# Reviewing nanobody mutations against an Actinomycetes polyketide synthase

The target was a polyketide synthase from Actinomycetes, and the sequence used may represent a single domain of it. Every structure and outcome here is a computational prediction, and none comes from an assay.

Target sequence: MRYQALMVRRFDEADADAVAGVFADHDATGLPARLGVAQRTLFHYQGLYFHLVQSDVEFLPRLYDARNDALIQDIDAKLRGYLRPYRKNEPAMAQSQATSFYQWHA

The binder was a nanobody (VHH) of 121 residues, numbered sequentially along the chain rather than by an antibody scheme.

Starting design: QVQLQESGGGLVQAGGSLRLSCAASGRTLDSFNVGWFRQAPGTEREFVAAILRSDRSTYYADSVKGRFTISIDKAKNTVYLQMNSLKPEDTAVYYCAALVLEKNGVLETYWGQGTQVTVSS

Structure prediction before any mutation:
């Protein structure tokens, strides 16, 4: 079964092209495919950033296991210049993840 | 909007070398990332190597690291894949891919037509 993860952050929407460029470079490296990422979509709405990952395996545990990979550290460092937590003192990734509460399939 | 032409494939004995070329037209190499992929019969297309437009950083699949080198000739708008120490398991059709971030925010992949590499044992 396909998995989904949705992460939510704040950012300046004028930075959308720059953030897309950071992911375009990261997605060219081969690492996202090794982590099981099938599709990535970024959305923004009124200062909110939404990052949807669709994958063949649960993504966030795989990302955590890869946290010391140089490519993961590199994209994290680049994104910190653009993305801010939704809440001022939000720790780590866990509070940035949206909770799924309904799914339907045709 | 970007056209890719691969060349340089052929038949080679195990342990040998080949250099693949990917000539791009329609856009300069400054404006997109380039990857090499390969596909053997009955398998999915797999990542081999990439070179990034931003800083010319290079990335390789584990199965080719240390044997293959991706490089660029900006004046010729051409990307190369130098393949050394070739093994029979490297036998595949090799594809050049342009990974272009379009204005609508979609990362589009433009594929070349492929070049066959056959490594005999």
């Amino acid at each position: 079964m396909r998995y989904q993860a949705l992460m939510v952050r704040r950012f300046d929407e004028a930075d959308a092209d720059a953030v897309a460029g950071v992911f375009a470079d990261h997605d060219a490296t081969g690492l996202p495919a090794r982590l099981g990422v099938a599709q990535r979509t970024l959305f923004h709405y009124q200062g909110l950033y939404f990052h949807l990952v669709q994958s063949d395996v649960e993504f966030l545990p795989r990302l955590y296991d890869a946290r010391n990979d140089a490519l993961i550290q590199d994209i994290d460092a680049k994104l910190r210049g653009y993305l801010r937590p939704y809440r001022k003192n939000e720790p780590a990734m866990a509070q940035s993840q949206a909770t799924s509460f309904y799914q339907w399939h045709a | 909007q970007v056209q890719l032409q691969e060349s340089g494939g052929g038949l080679v004995q195990a342990g040998g070398s080949l250099r693949l070329s990917c000539a791009a037209s329609g856009r300069t190499l400054d404006s997109f990332n380039v990857g090499w992929f390969r596909q053997a019969p009955g398998t999915e297309r797999e990542f081999v190597a990439a070179i990034l437009r931003s800083d010319r950083s290079t990335y390789y699949a584990d199965s080719v690291k240390g044997r293959f080198t991706i490089s660029i000739d900006k004046a010729k708008n051409t990307v190369y894949l130098q393949m050394n120490s070739l093994k029979p398991e490297d036998t595949a059709v090799y594809y050049c891919a342009a990974l272009v971030l379009e204005k609508n925010g979609v990362l589009e992949t433009y594929w070349g037509q492929g070049t066959q590499v056959t490594v005999s044992s």

The site centred on a target helix carrying A20, A24, D25, A28 and G30, with loop residue T29 and, from another helix, L71. In the starting model, binder N33 and S54 hydrogen-bonded to target D25, and L52 rested against it. The binder's CDR3 leucines covered the alanines, while its F47 lay over T29 and G30 and its Y59 over T29 and L71.

A script chose the mutations. Each variant was built from and compared with the working design, the best one up to that point. Mutations always refer to the binder.

## A50→N, R53→T and Y59→H

All three positions lay in CDR2. A50 had only grazed target A28 and R53 had brushed D25, whereas Y59 had rested on T29 and L71. The variant ranked far lower and was dropped. It could not be placed reliably on the target, and with the mutations made together, none could be singled out as the cause.

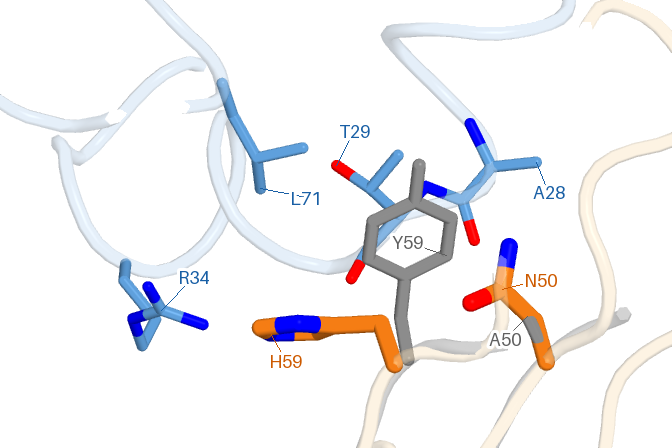
Y59→H and A50→N, laid onto the earlier design's pose near target A28, T29, R34 and L71, with old side chains gray, new ones orange and target residues blue. Dashes in these pictures mark polar contacts in a single prediction; the description keeps to bonds found in a majority of the models.

## Y59→L

Leucine replaced the CDR2 tyrosine that had lain against target T29 and L71. Predicted binding was much weaker, so the tyrosine stayed. No dependable complex emerged. Leucine is hydrophobic but branched, which suggested that this patch suited a flat ring better than a merely greasy side chain.

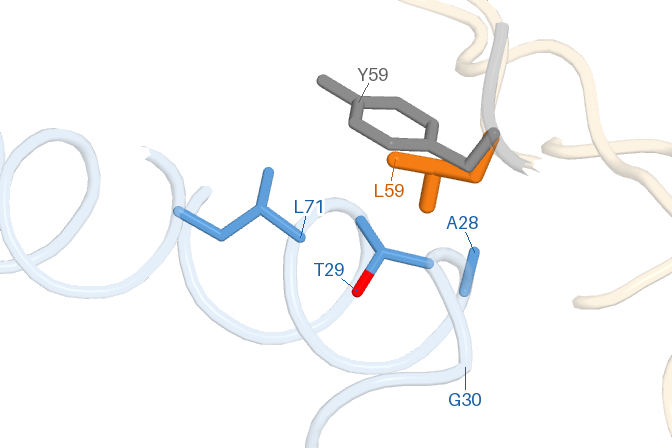
Y59→L, laid onto the earlier design's pose beside target A28, T29, G30 and L71.

## S54→I

Binder S54, in CDR2, had formed a hydrogen bond with target D25. With isoleucine there, the variant fell far below the working design and was set aside. Its binding geometry was unresolved. Isoleucine has no side-chain donor, and putting its bulk beside a carboxylate probably cost the hydrogen bond while also shielding the charge from water.

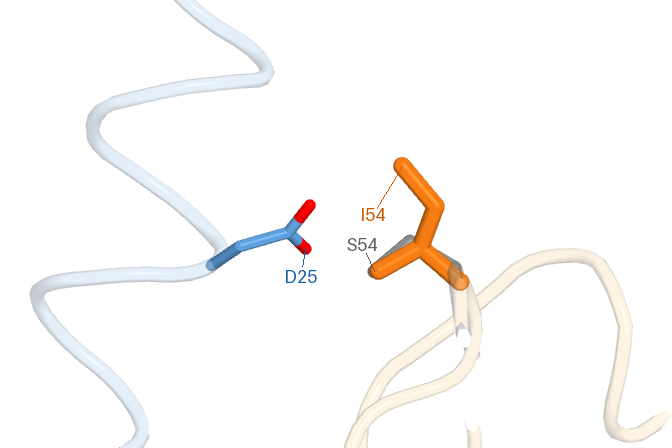
S54→I beside target D25.

## L107→I

This mutation exchanged CDR3 L107, which had sat against target A24, for its isomer. The variant ranked much lower, and leucine was kept. The model did not settle on a trustworthy arrangement. Since size and hydrophobicity hardly changed, shape was the likely issue: isoleucine branches closer to the backbone, which may have disturbed the loop or its fit to the helix.

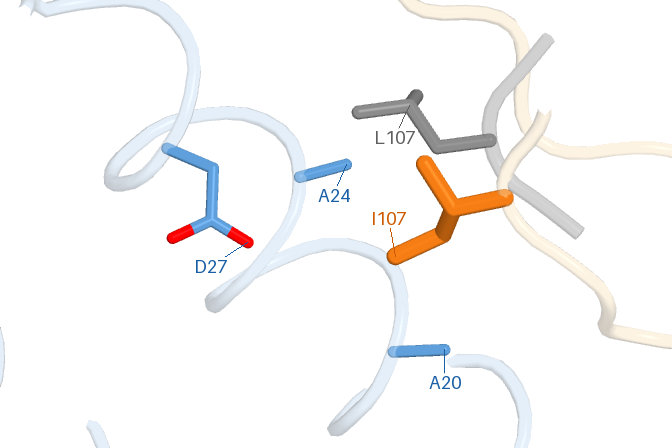
L107→I near target A20, A24 and D27.

## N33→F

In CDR1, N33 had hydrogen-bonded to target D25 and touched A28. Phenylalanine made predicted binding far weaker and was not retained. There was no credible docked structure to inspect, but a rigid nonpolar ring could not have replaced the amide as a partner for the aspartate, and it may have crowded the helix.

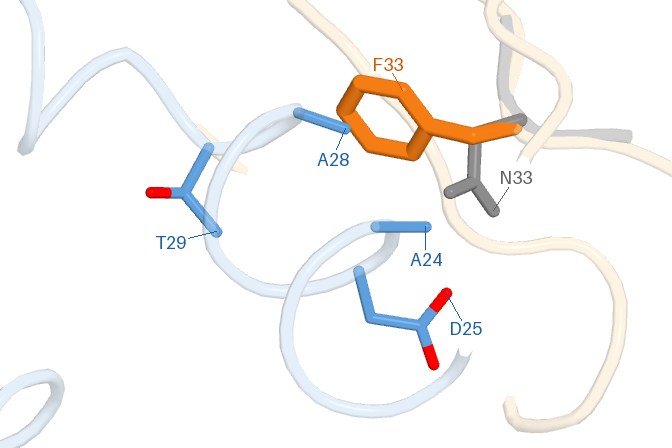
N33→F, laid onto the earlier design's pose near target A24, D25, A28 and T29.

## Y59→H

Here histidine alone replaced the tyrosine that had spanned target T29 and L71. The variant ranked higher and became the working design. H59 kept the contact with T29 but not with L71, so the contacts did not account for the gain. A smaller, more polar ring may have fitted better while preserving the flat shape that leucine lacked. The result also pointed to A50→N, R53→T or the combination as the trouble in the first variant.

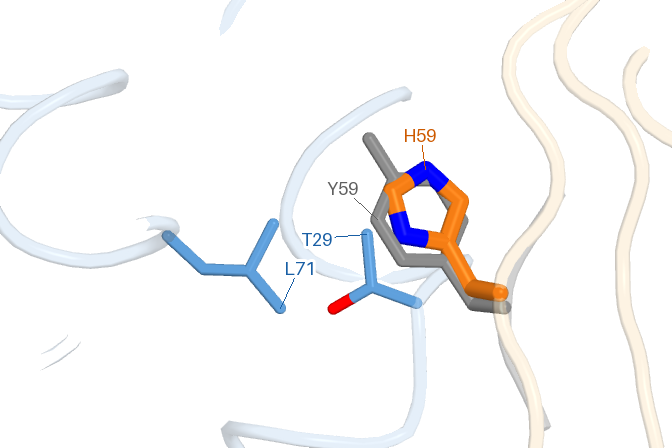
Y59→H beside target T29 and L71.

## N33→Y, L101→M and L107→Y

Binder N33 had engaged target D25 and A28, while in CDR3, L101 had covered A20 and A24 and L107 had met A24. Predicted binding dropped sharply, and the working design stood. The placement was too uncertain to interpret. Positions 33 and 107 had each been sensitive to a single mutation, so the bulky rings were plausible causes, though neither was isolated.

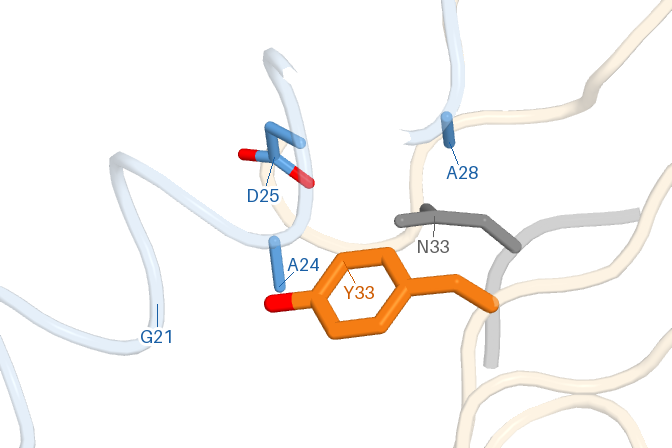
N33→Y near target G21, A24, D25 and A28.

## L99→F

L99, in CDR3, had leaned on target A28. The phenylalanine variant ranked lower and was not adopted. F99 still met A28 and found no new partner. An alanine offers only a methyl group, so the larger ring may have added bulk without useful contact in this setting.

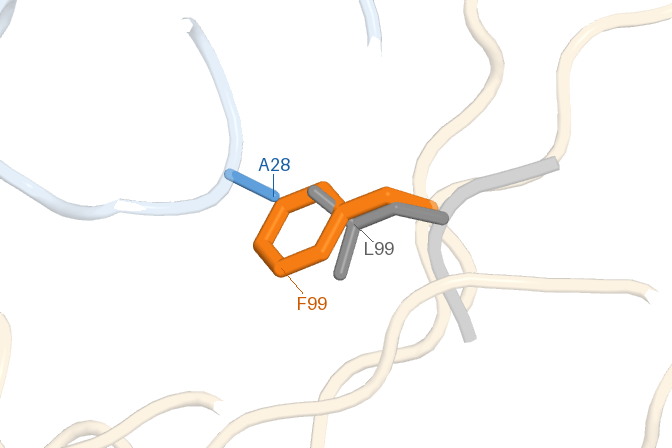
L99→F beside target A28.

## N33→R, S54→Q and L99→F

Binder N33 and S54 had both hydrogen-bonded to target D25, and N33 and L99 had both touched A28. Predicted binding was far stronger, and all three mutations entered the working design alongside H59.

R33 formed a salt bridge with D25, lay along A24 and D25, and hydrogen-bonded to the backbone of target G21. Q54 made a backbone hydrogen bond with D25, as did the unmutated R53, and F99 sat on A28. Binder D55 gained a salt bridge with target K78, although it also came near the like-charged D74. Binder H59 left T29 and now rested on L71, and L101 lost A24.

Arginine's length and positive charge offered a natural explanation, since the target's aspartate now had a counter-charge. Still, this variant could not divide the credit. L99→F had been unfavourable alone, so it may have been helped by its new surroundings or simply carried along.

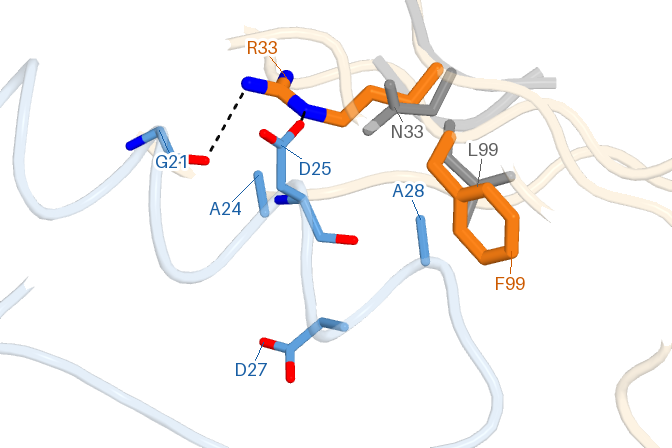
N33→R and L99→F near target G21, A24, D25, D27 and A28.

## L52→A

CDR2 L52 had pressed against target D25. Trimming it to alanine sent the variant far down the ranking, and it was discarded. No reliable binding mode remained. The leucine probably filled space beside the aspartate and supported the polar contacts around it, which a methyl group could not do.

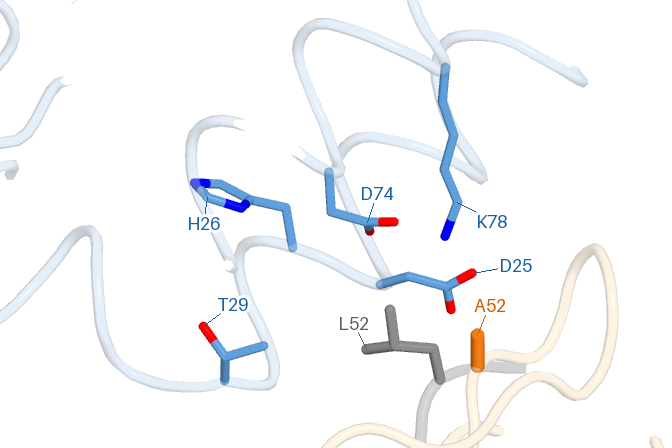
L52→A near target D25, H26, T29, D74 and K78.

## R53→G

Binder R53, in CDR2, had made a backbone hydrogen bond with target D25. With glycine, predicted binding was much weaker, so arginine remained. That hydrogen bond survived, but the neighbouring one from Q54 disappeared, F47 lost target G30, and D55 moved away from D74. Glycine may have loosened the loop, and losing a positive charge near an acidic surface may also have mattered.

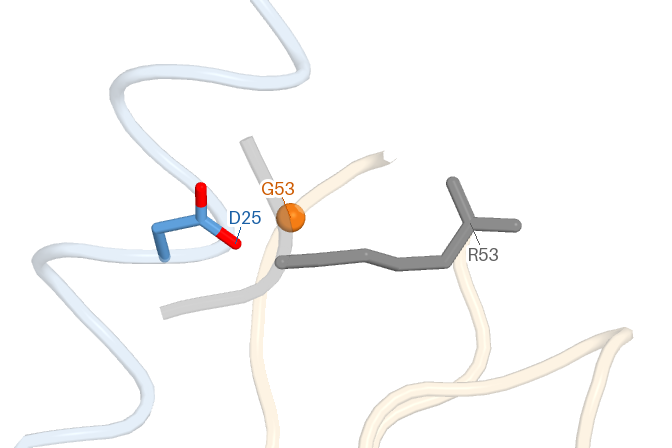
R53→G beside target D25.

## L52→I, H59→S and L107→K

Before these mutations, binder L52 had rested on target D25, H59 on L71 and L107 on A24. The variant ranked far lower and went no further. Its position on the target was uncertain. It had altered the branching at 52, removed the ring at 59 and put a charge on a nonpolar contact at 107, any of which could have been responsible.

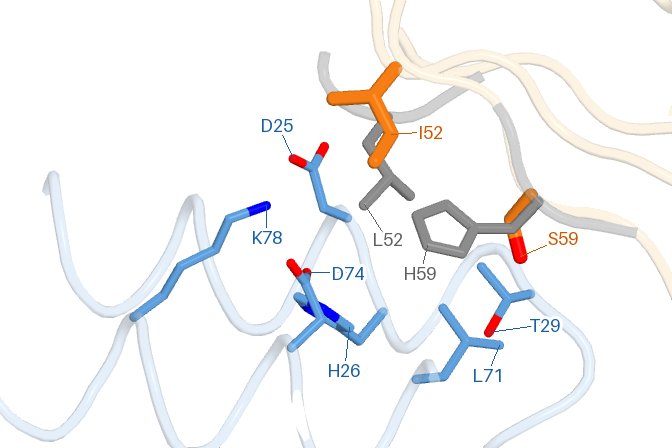
L52→I and H59→S, laid onto the earlier design's pose near target D25, H26, T29, L71, D74 and K78.

## A50→S

A50, in CDR2, had been in only faint contact with target A28 and T29. Serine weakened predicted binding greatly and was rejected. S50 made the same faint contacts, but the binder shifted on the target and D55 drew away from D74. These changes did little to explain so large a loss. One possibility was that the added hydroxyl sat in a tight space with no partner.

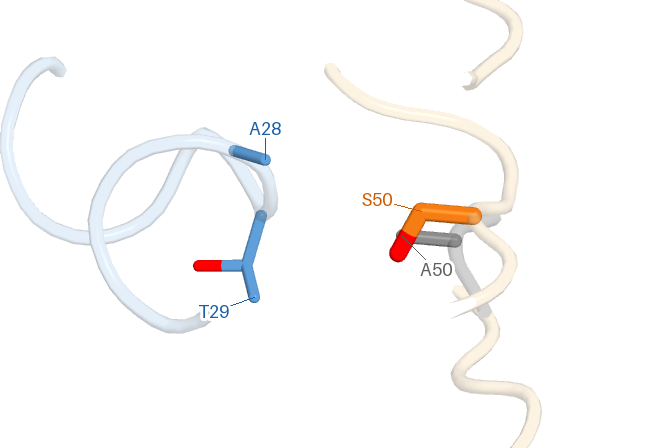
A50→S beside target A28 and T29.

## R33→S

Binder R33 had paired with the charge of target D25, lain along A24 and D25, and bonded to the G21 backbone. The serine variant ranked much lower, leaving arginine in place. S33 only skimmed D25 and A28, and the backbone hydrogen bonds from R53 and Q54 to D25 went too. Binder L52 and H59 picked up T29, L101 regained A24, and D55 left D74, but these did not compensate. This isolated R33 as important to the working design, probably because its reach and charge also held CDR2 in position.

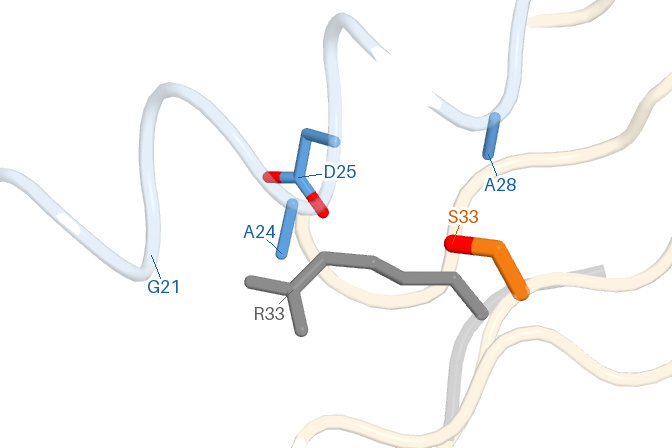
R33→S near target G21, A24, D25 and A28.

## L52→E

Glutamate replaced the CDR2 leucine lying against target D25. Predicted binding fell steeply, and the working design was unchanged. The prediction gave no convincing complex. A carboxylate here would probably have been repelled by D25, with target D74 also nearby, and it would have given up leucine's nonpolar bulk.

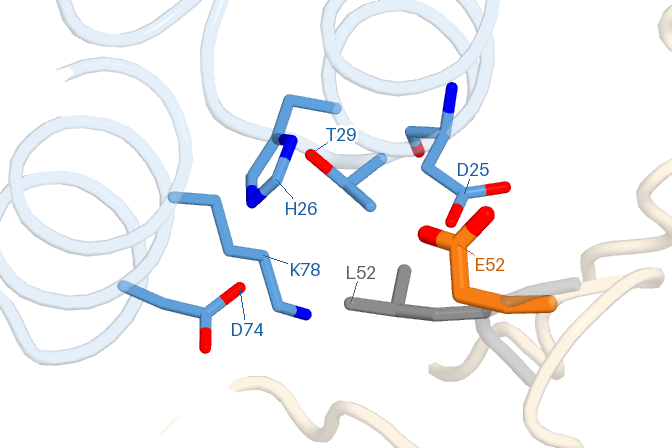
L52→E, laid onto the earlier design's pose near target D25, H26, T29, D74 and K78.

## H59→L, F99→W and L101→T

Binder H59 had touched target L71, F99 had covered A28, and L101 had met A20. Together the mutations ranked far lower, and none was kept. L59 and W99 held the same partners, but T101 lost A20 and only brushed A24. The binder shifted, bringing F37 onto target T29 and taking F47 off G30, while binder D55 moved from near D74 to near the equally negative D25. That repulsion and the thinner cover of the helix could have explained the loss, though no single mutation could be blamed.

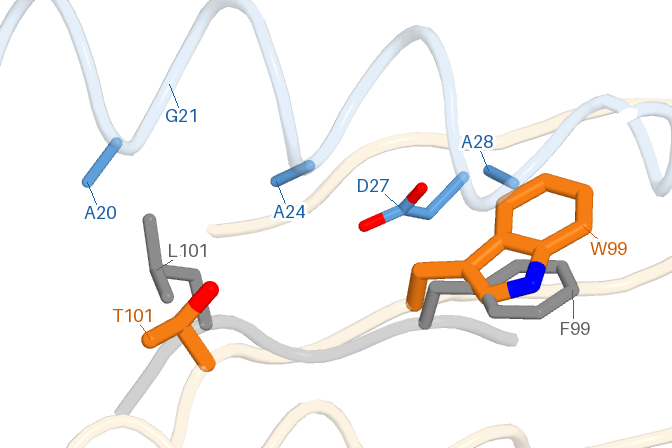
F99→W and L101→T near target A20, G21, A24, D27 and A28.

## F99→H

Histidine replaced the CDR3 phenylalanine resting on target A28. Predicted binding was weaker, so F99 stayed. H99 still touched A28, and binder Q54 gained a contact with G21. The more polar ring was probably a poorer match for an alanine methyl group.

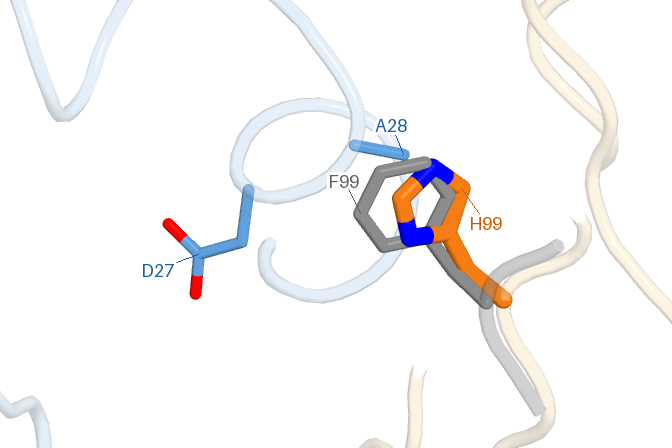
F99→H beside target D27 and A28.

## The final design

The best design overall came from the N33→R, S54→Q and L99→F variant, which also carried the earlier Y59→H. It ranked far higher than the start, and its interface was predicted with confidence.

Final design: QVQLQESGGGLVQAGGSLRLSCAASGRTLDSFRVGWFRQAPGTEREFVAAILRQDRSTHYADSVKGRFTISIDKAKNTVYLQMNSLKPEDTAVYYCAAFVLEKNGVLETYWGQGTQVTVSS

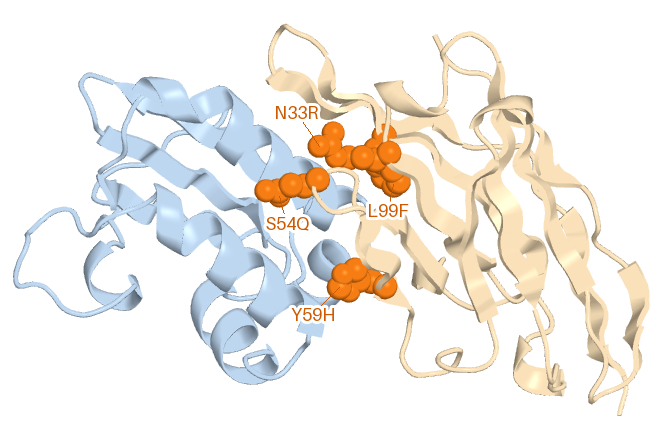
The whole final complex, with the target pale blue, the binder pale orange and the side chains that differ from the start shown as orange spheres.

## What the target wants from a binder

The predictions favoured an interface built around target D25. Binder position 33 did best with arginine, long enough to pair with that charge and reach the G21 backbone. Leucine at 52 supplied nonpolar bulk beside D25, while R53 and Q54 added backbone hydrogen bonds and D55 paired with target K78. Position 54 appeared to need a polar residue, though glutamine was never tested alone.

Around this centre, the predictions favoured nonpolar cover for the target's alanines: L101 on A20, L107 on A24, and leucine or phenylalanine at 99 on A28. Binder F47 covered T29 and G30, position 59 preferred a ring, with histidine ahead of tyrosine, and position 50 was best left as alanine.

The predictions argued against aromatic or short residues at 33, a small or acidic residue at 52, glycine at 53, isoleucine at 54, leucine at 59 and histidine at 99. Even the conservative A50→S and L107→I greatly weakened predicted binding, so neither a light contact nor a similar side chain made a position safe to change.